Side-chain swaps in a minibinder against a NadR/Ttd14 AAA domain

Our target was a NadR/Ttd14 AAA domain-containing protein, with this sequence: MNTVCVNFMGAPGVGKTTMAALVFAELKLRNRTAEWVGEYAKKLVYLKRFEDLNNQYMVSSKQADLFDALKGLVEFIVTDGALAHGLYYNQFNPDNTSDVAKTHAAILRRHSNHVNINILLERGDFPYEVTGRYQTEEKARAMDEELKNYLAKDCKLTLHIFKSDTSNVAQIVDHIEKLTAQGNNNNDTTAAGATSNADGCVSRPEEQTNCS

We started from this minibinder: QDDDDDDEDFEDVLKDFKKFLKRFRKAFGGNGDFFGGDSLFDNVENLLSRVTTIKQLASLMFIVFQIFFDIFPDSGFKLEFDDIFFFFFRFFA

Here is the predicted structure of the unmutated complex.
Amino acid sequence: MNTVCVNFMGAPGVGKTTMAALVFAELKLRNRTAEWVGEYAKKLVYLKRFEDLNNQYMVSSKQADLFDALKGLVEFIVTDGALAHGLYYNQFNPDNTSDVAKTHAAILRRHSNHVNINILLERGDFPYEVTGRYQTEEKARAMDEELKNYLAKDCKLTLHIFKSDTSNVAQIVDHIEKLTAQGNNNNDTTAAGATSNADGCVSRPEEQTNCS
Amino acid sequence: QDDDDDDEDFEDVLKDFKKFLKRFRKAFGGNGDFFGGDSLFDNVENLLSRVTTIKQLASLMFIVFQIFFDIFPDSGFKLEFDDIFFFFFRFFA
């Protein structure tokens, strides 16, 4: 079974968890086999393990282990804790205690072990009740642009962009199913790491078992 | 070994979850939440109308709590997804 990771990405407050959850539910109601993988970092916050949270190498490794555990068992993994989102945190978190270059390479390698559909959510038009919220929105939209540019331009990820609006859930699921139906021609060849520049030539078929 | 208990559990759980959502919608649906309360609750109601198995219902209940935690991070819900499922199954009235 060829498992597809559906990765929902976006800056805080964009609605990433809500949209991912609704897409997951729609897939399940369409009788697809799907499993939810949450953001491991949220677990560390709940457990108050804040020093561990700053070790991006460990956080991303644990996140990748969650995806590896489900590979080949279901048609879809739906997540709000994308491995590729860790590239952004690795680069821009000033408290990151891990080696940035090694962690970046490790995240890309673990990401390339999976067939991925990367969905970047654009911030929606939500009601604002306080005048100060426009200034907060400006900072949030600046972070939205920084995240998009870093992932698309610097990390060279293919991003499928949708507005964060619950009316788009069916359209997103239709898009995922269409891409997956075409997958033997588009994803199968590229998912083997043929499109990864530096790491794509390394022997990577066995790495899934070593990280369990 | 028959699944009669599963069918009764499904209908009882579905009934209780609908009551929970109705009360939650009344309390929070008009407060200008992250997605506009009516649109979110309309989506959840649509999903509920299509649920036919206890597994689907459990998945939907789990996801609803993930959404509520995202919207209301200071609500006191600080449960892992497994704990949320177990909480609904054990402590849901």

Every structure and binding outcome here was predicted by computer, and none was measured.

The first design was F35→D/Q56→Y/D70→M. In the starting binder, loop residue F35 lay against the target's G15, T18, M19, F126 and T166, while on the binder's third helix Q56 touched target L29 and D70 touched target T17. Here's the deal with this variant: it was predicted to bind far worse, and it had no reliable placement on the target. Putting a charge where a ring had been so well surrounded was plausibly costly, though any of the three swaps could have contributed.

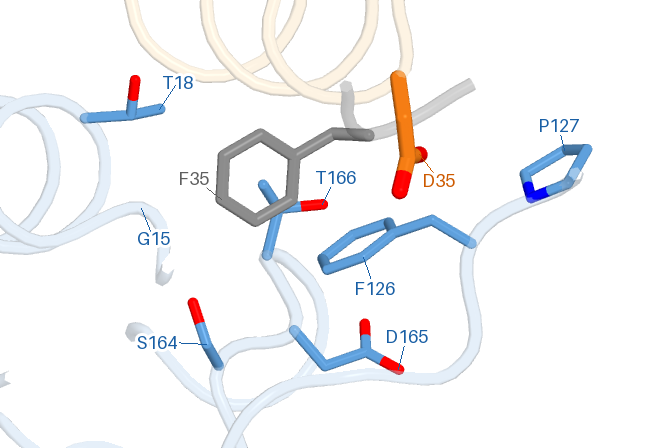
F35→D laid onto the earlier pose near target T18, F126 and T166, with the old side chain gray, the new one orange and target residues blue. Dashes in these pictures mark polar contacts in a single prediction; some don't hold up in repeat predictions, and the text doesn't count them.

Next came G32→K/V51→M/S59→D. Binder G32, in a loop, had no consistent partner, loop residue V51 grazed target L29, and S59, on the third helix, rested against target K28. Looking at this trio, the predicted verdict was unfavorable, and the binding geometry became uncertain. You might have expected an aspartate to suit the nearby lysine, but any such benefit failed to carry the combination.

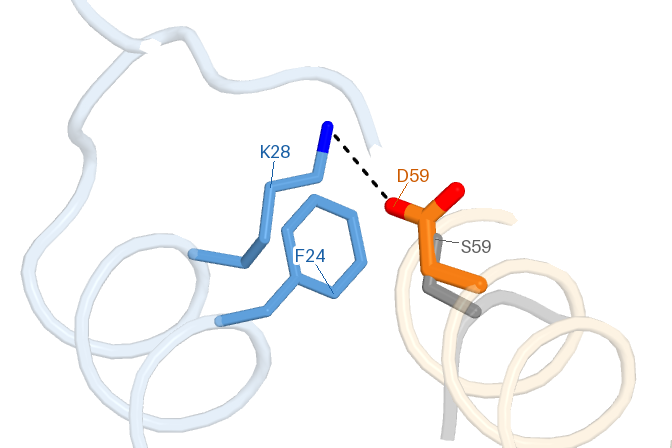
S59→D beside target F24 and K28.

Then we had I67→R alone. This isoleucine, on the binder's third helix, nestled against T18, A21 and L22 of a target helix. With the swap made, the binder was expected to bind much worse, and no dependable arrangement emerged. That largely nonpolar patch probably had no way to accommodate a long, charged side chain.

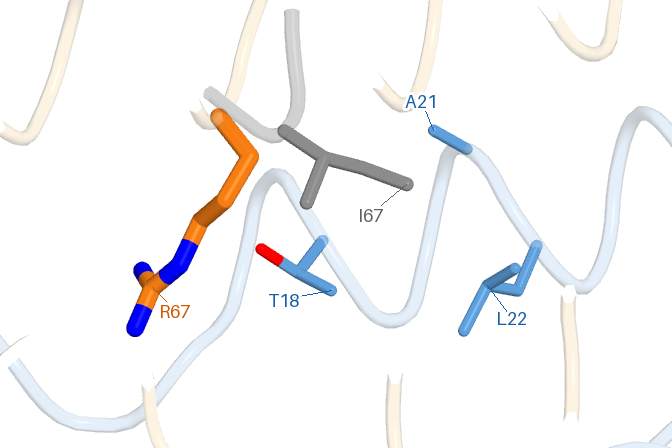
I67→R with target T18, A21 and L22.

D70→L replaced the binder's aspartate next to target T17 with a hydrocarbon of similar size. When it was modeled, the complex was strongly destabilized and its geometry was left in doubt. The contacts offered little explanation, although this edge of the interface may prefer a polar group.

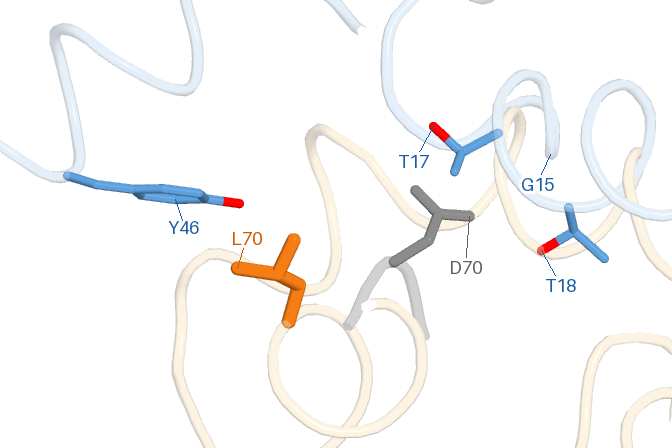
D70→L laid onto the earlier pose, near target G15, T17, T18 and Y46.

S39→N changed a serine on the binder's second helix that hydrogen-bonded to target T166. Edited this way, the binder was predicted to bind about as strongly, so the starting design remained the running best. The asparagine only brushed T166, while binder Q56 gained a hydrogen bond to target N31. Either the serine's bond mattered little or the new one made up for it.

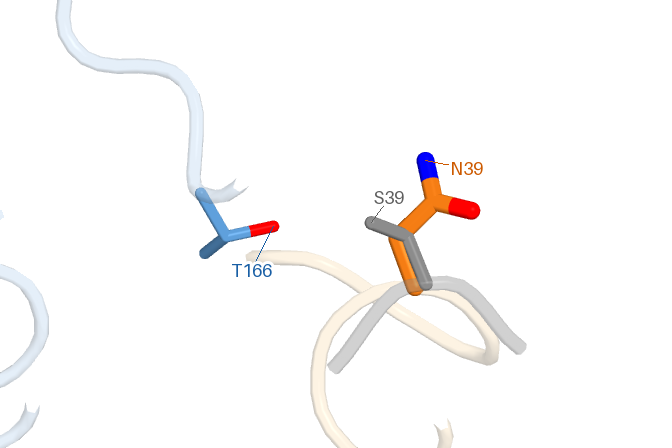
S39→N next to target T166.

Now take F34→Y/L40→F/L47→P. Binder loop residue F34 touched target G13. On the binder's second helix, L40 skimmed target T18 and L22, and L47 lay against target A25 and L29. The story for this variant was much weaker predicted binding, with no trustworthy placement. Proline disrupts a helix's backbone hydrogen bonds, making it a natural suspect, but the two enlarged side chains could also have hurt.

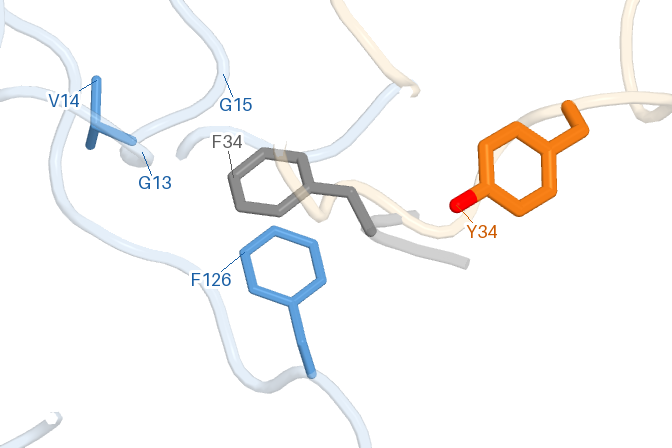
F34→Y laid onto the earlier pose, by target G13, V14, G15 and F126.

L79→V shortened a residue on the binder's fourth helix that had no lasting contact with the target. The computed verdict was neutral, and the swap was not kept. Valine also stayed clear of the target, as you might expect from a conservative change away from the interface.

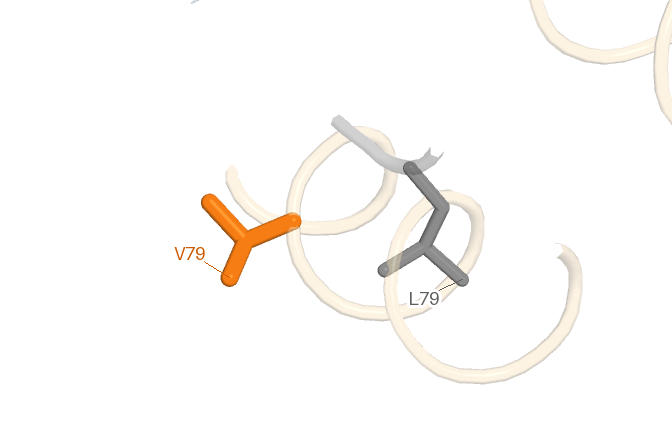
L79→V, with the old binder laid onto the new pose and no target residue close enough to draw.

R50→Q changed an arginine on the binder's second helix that formed a salt bridge with target E26 and leaned on L29. With this swap, the binder was expected to bind far worse, and its position became unreliable. Glutamine is shorter and neutral, so the likely cost was the charge pairing with E26, perhaps along with some packing.

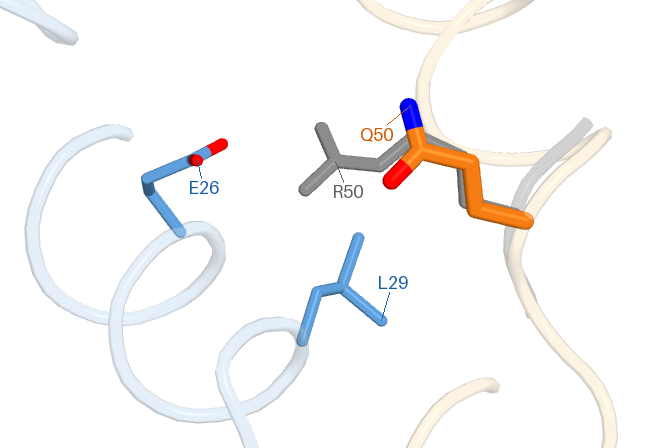
R50→Q laid onto the earlier pose, beside target E26 and L29.

The following design was F34→L/L47→D/I71→A. Binder F34 sat by target G13, L47 covered A25 and L29, and I71, on the third helix, just reached target T18. When these were modeled, the complex was greatly destabilized, with no convincing arrangement. An aspartate facing nonpolar residues, close to the target's acidic E26, looked like a poor match, though it was never tested alone.

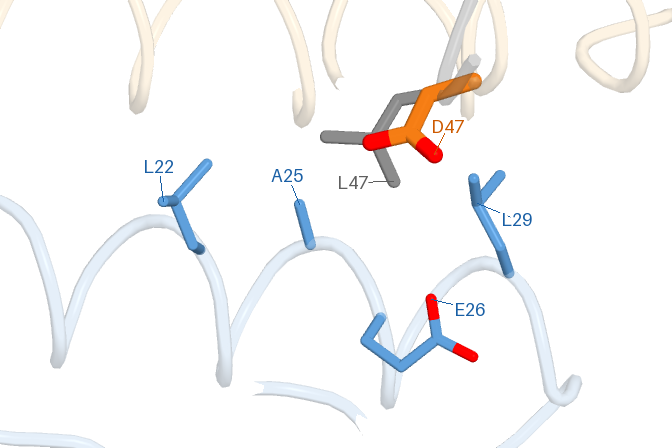
L47→D laid onto the earlier pose, among target L22, A25, E26 and L29.

F35→V/N43→Q/R50→I altered the binder's ring beside target M19 and F126, its second-helix hydrogen bond to T166, and its salt bridge to E26. So edited, the binder was predicted to bind much less strongly, again without a settled position. Losing the arginine had already been costly by itself, so we could not tell what the other swaps added.

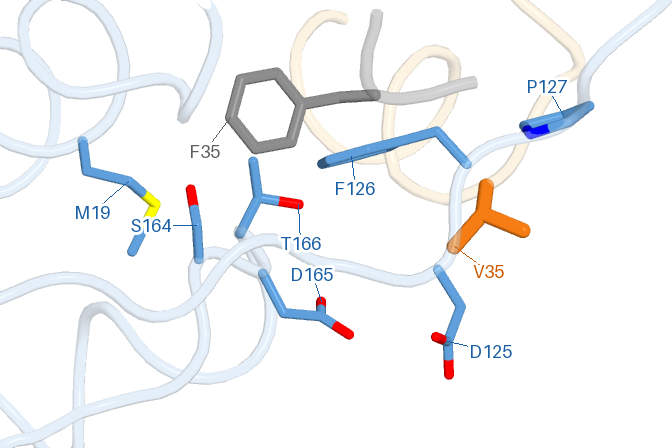
F35→V laid onto the earlier pose, near target M19, F126, S164, D165 and T166.

F34→M exchanged the binder's loop ring that touched target G13 for a flexible chain. Here's the deal with this one: it was predicted to bind far better, and it became the running best. The methionine lay against target V14, G15 and Y128. Elsewhere, binder V51 settled onto L29, and Q56 hydrogen-bonded to N31 and the backbone of K28. A slender side chain may have followed the target's loop more easily, letting the whole binder sit better.

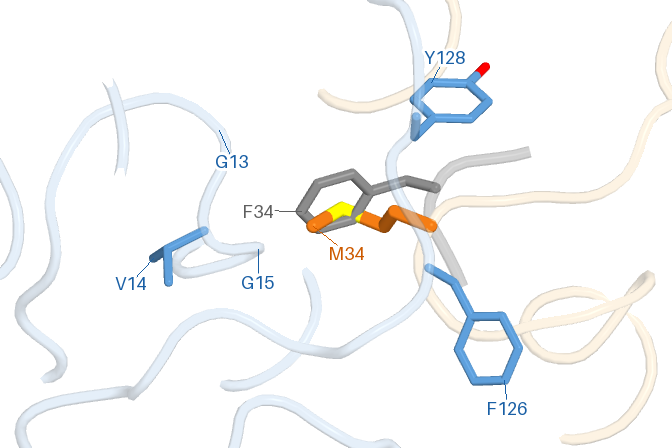
F34→M with target G13, V14, G15, F126 and Y128.

On that background came L47→M, at the binder leucine facing target A25 and L29. Looking at this swap, the predicted verdict was neutral, and leucine stayed. Methionine kept both partners and reached target L22, but binder V51 lost its packing on L29. The gain and the loss may have canceled.

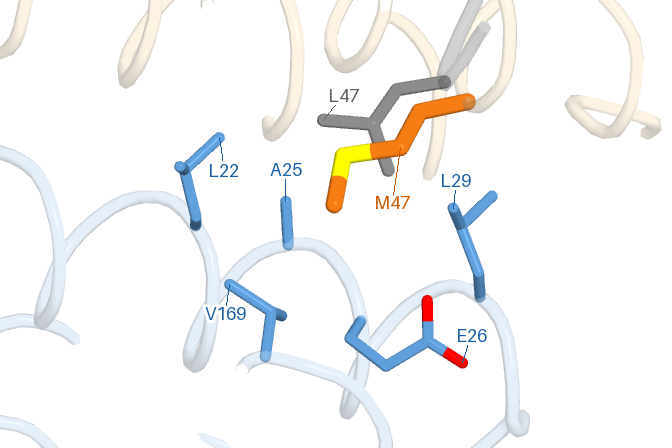
L47→M with target L22, A25, E26, L29 and V169.

Q56→K/I67→F/I71→P changed the binder's third helix. Q56 had been touching target L29 and hydrogen-bonding to N31 and the K28 backbone, I67 covered T18, A21 and L22, and I71 grazed T18. With these swaps, binding was expected to be far worse, and no credible placement was found. A lysine near target K28, a bulky ring at a snug site and a proline in a helix were all plausible culprits.

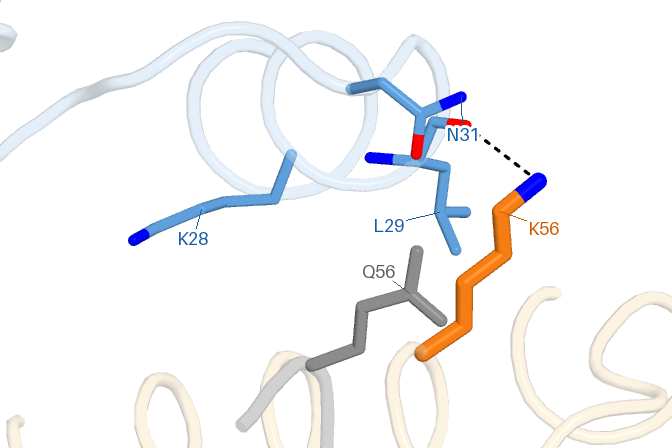
Q56→K near target K28, L29 and N31.

D70→L then came up again, this time in the binder carrying M34, where the aspartate still touched target T17. When it was modeled, the complex was destabilized, though less severely than before. Leucine kept the contact with T17, so packing there was apparently not enough. With target K42 nearby, an acidic side chain probably suited the surroundings better.

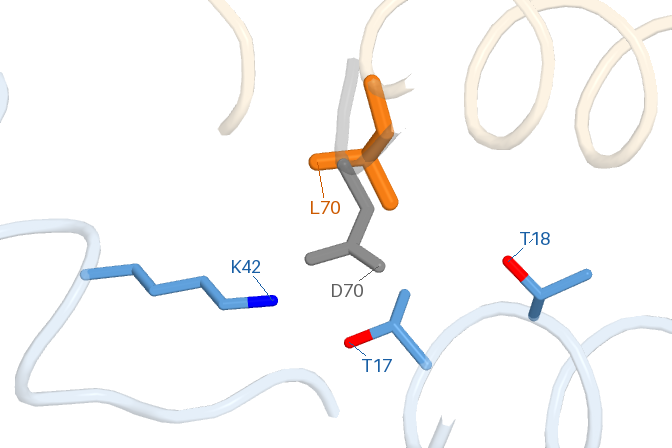
D70→L beside target T17, T18 and K42.

Next was G32→K/N43→H/I63→A. In the running best, binder G32 brushed target Y128, N43 hydrogen-bonded to T166, and I63, on the third helix, lay against A21, F24 and W36. Edited this way, the binder was predicted to bind more strongly, and all three swaps were carried forward with M34.

The histidine packed against target L22, T166 and V169 and hydrogen-bonded to the T166 backbone. The alanine touched only A21, and the lysine had no regular partner. Around them, binder L40 gained L22, L47 lost A25, Q56 shifted its backbone bond from K28 to L29, and R50 came near the like-charged target R30. The histidine's fuller fit was an appealing explanation, but the smaller alanine may also have helped the helices settle, and no design separated them.

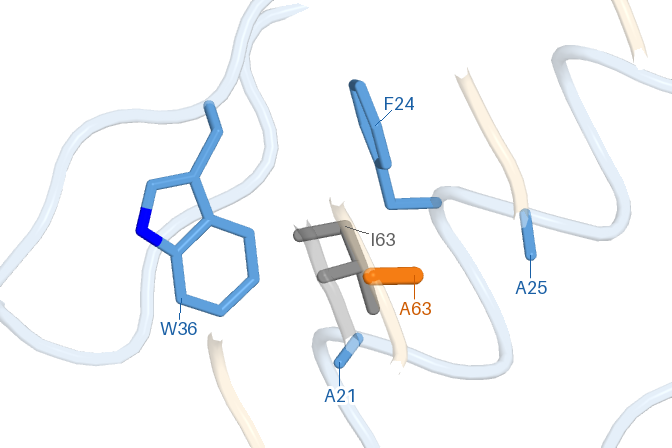
I63→A with target A21, F24, A25 and W36.

L47→M was tried on this new running best, whose leucine now touched only target L29. The upshot was about the same predicted binding, so it was not kept. Methionine spread across target L22, A25, E26 and L29, while binder R50 lost its packing on L29. Once more, the longer chain seemed to gain contact at a neighbor's expense.

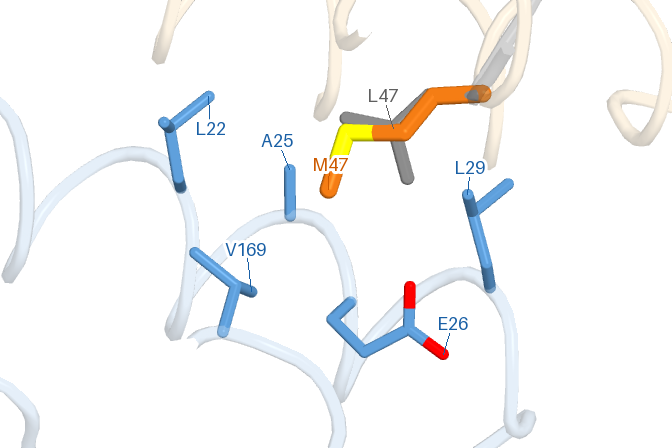
L47→M among target L22, A25, E26, L29 and V169.

A63→F put a large ring in place of the binder alanine resting on target A21. Looking at this swap, the predicted verdict was strongly unfavorable, and the placement became unreliable. Target F24 and W36 might have seemed inviting aromatic partners, but a space that had accepted isoleucine and alanine was probably too tight for phenylalanine.

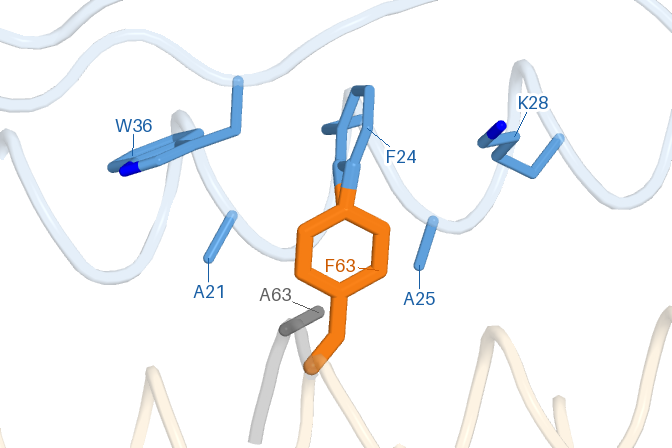
A63→F near target A21, F24, A25, K28 and W36.

The best design overall therefore carried G32→K/F34→M/N43→H/I63→A. It had a confidently modeled interface and was predicted to bind far better than the start.

Its sequence was: QDDDDDDEDFEDVLKDFKKFLKRFRKAFGGNKDMFGGDSLFDHVENLLSRVTTIKQLASLMFAVFQIFFDIFPDSGFKLEFDDIFFFFFRFFA

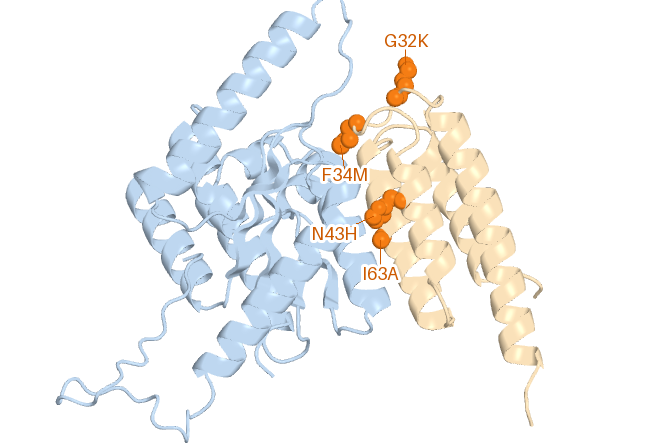
The whole final complex, with the target pale blue, the binder pale orange and the side chains that differ from the start as orange spheres.

So what did this target want? The predictions favored nonpolar packing along its helix from T18 to L29, supplied by binder L40, L47, V51, I67 and a modest side chain at 63, with methionine doing as well as leucine at 47. In the binder's loop they favored flexible M34, the clearest single gain, which ended up against target G15 and F126. Beside it, F35 lay against M19 and the stretch from S164 to T166, though its replacements were only tested in combination.

Around that core, the predictions favored a positive R50 for target E26 and an acidic D70, which in the final model formed a salt bridge with K42. The preferred design also had H43 packing and hydrogen-bonding at T166, Q56 bonding to N31 and the L29 backbone, and F62 and Q66 against W36. The predictions argued against arginine at 67, phenylalanine at 63, glutamine at 50 and leucine at 70, and, less directly, against proline in the contacting helices or aspartate on the nonpolar patches.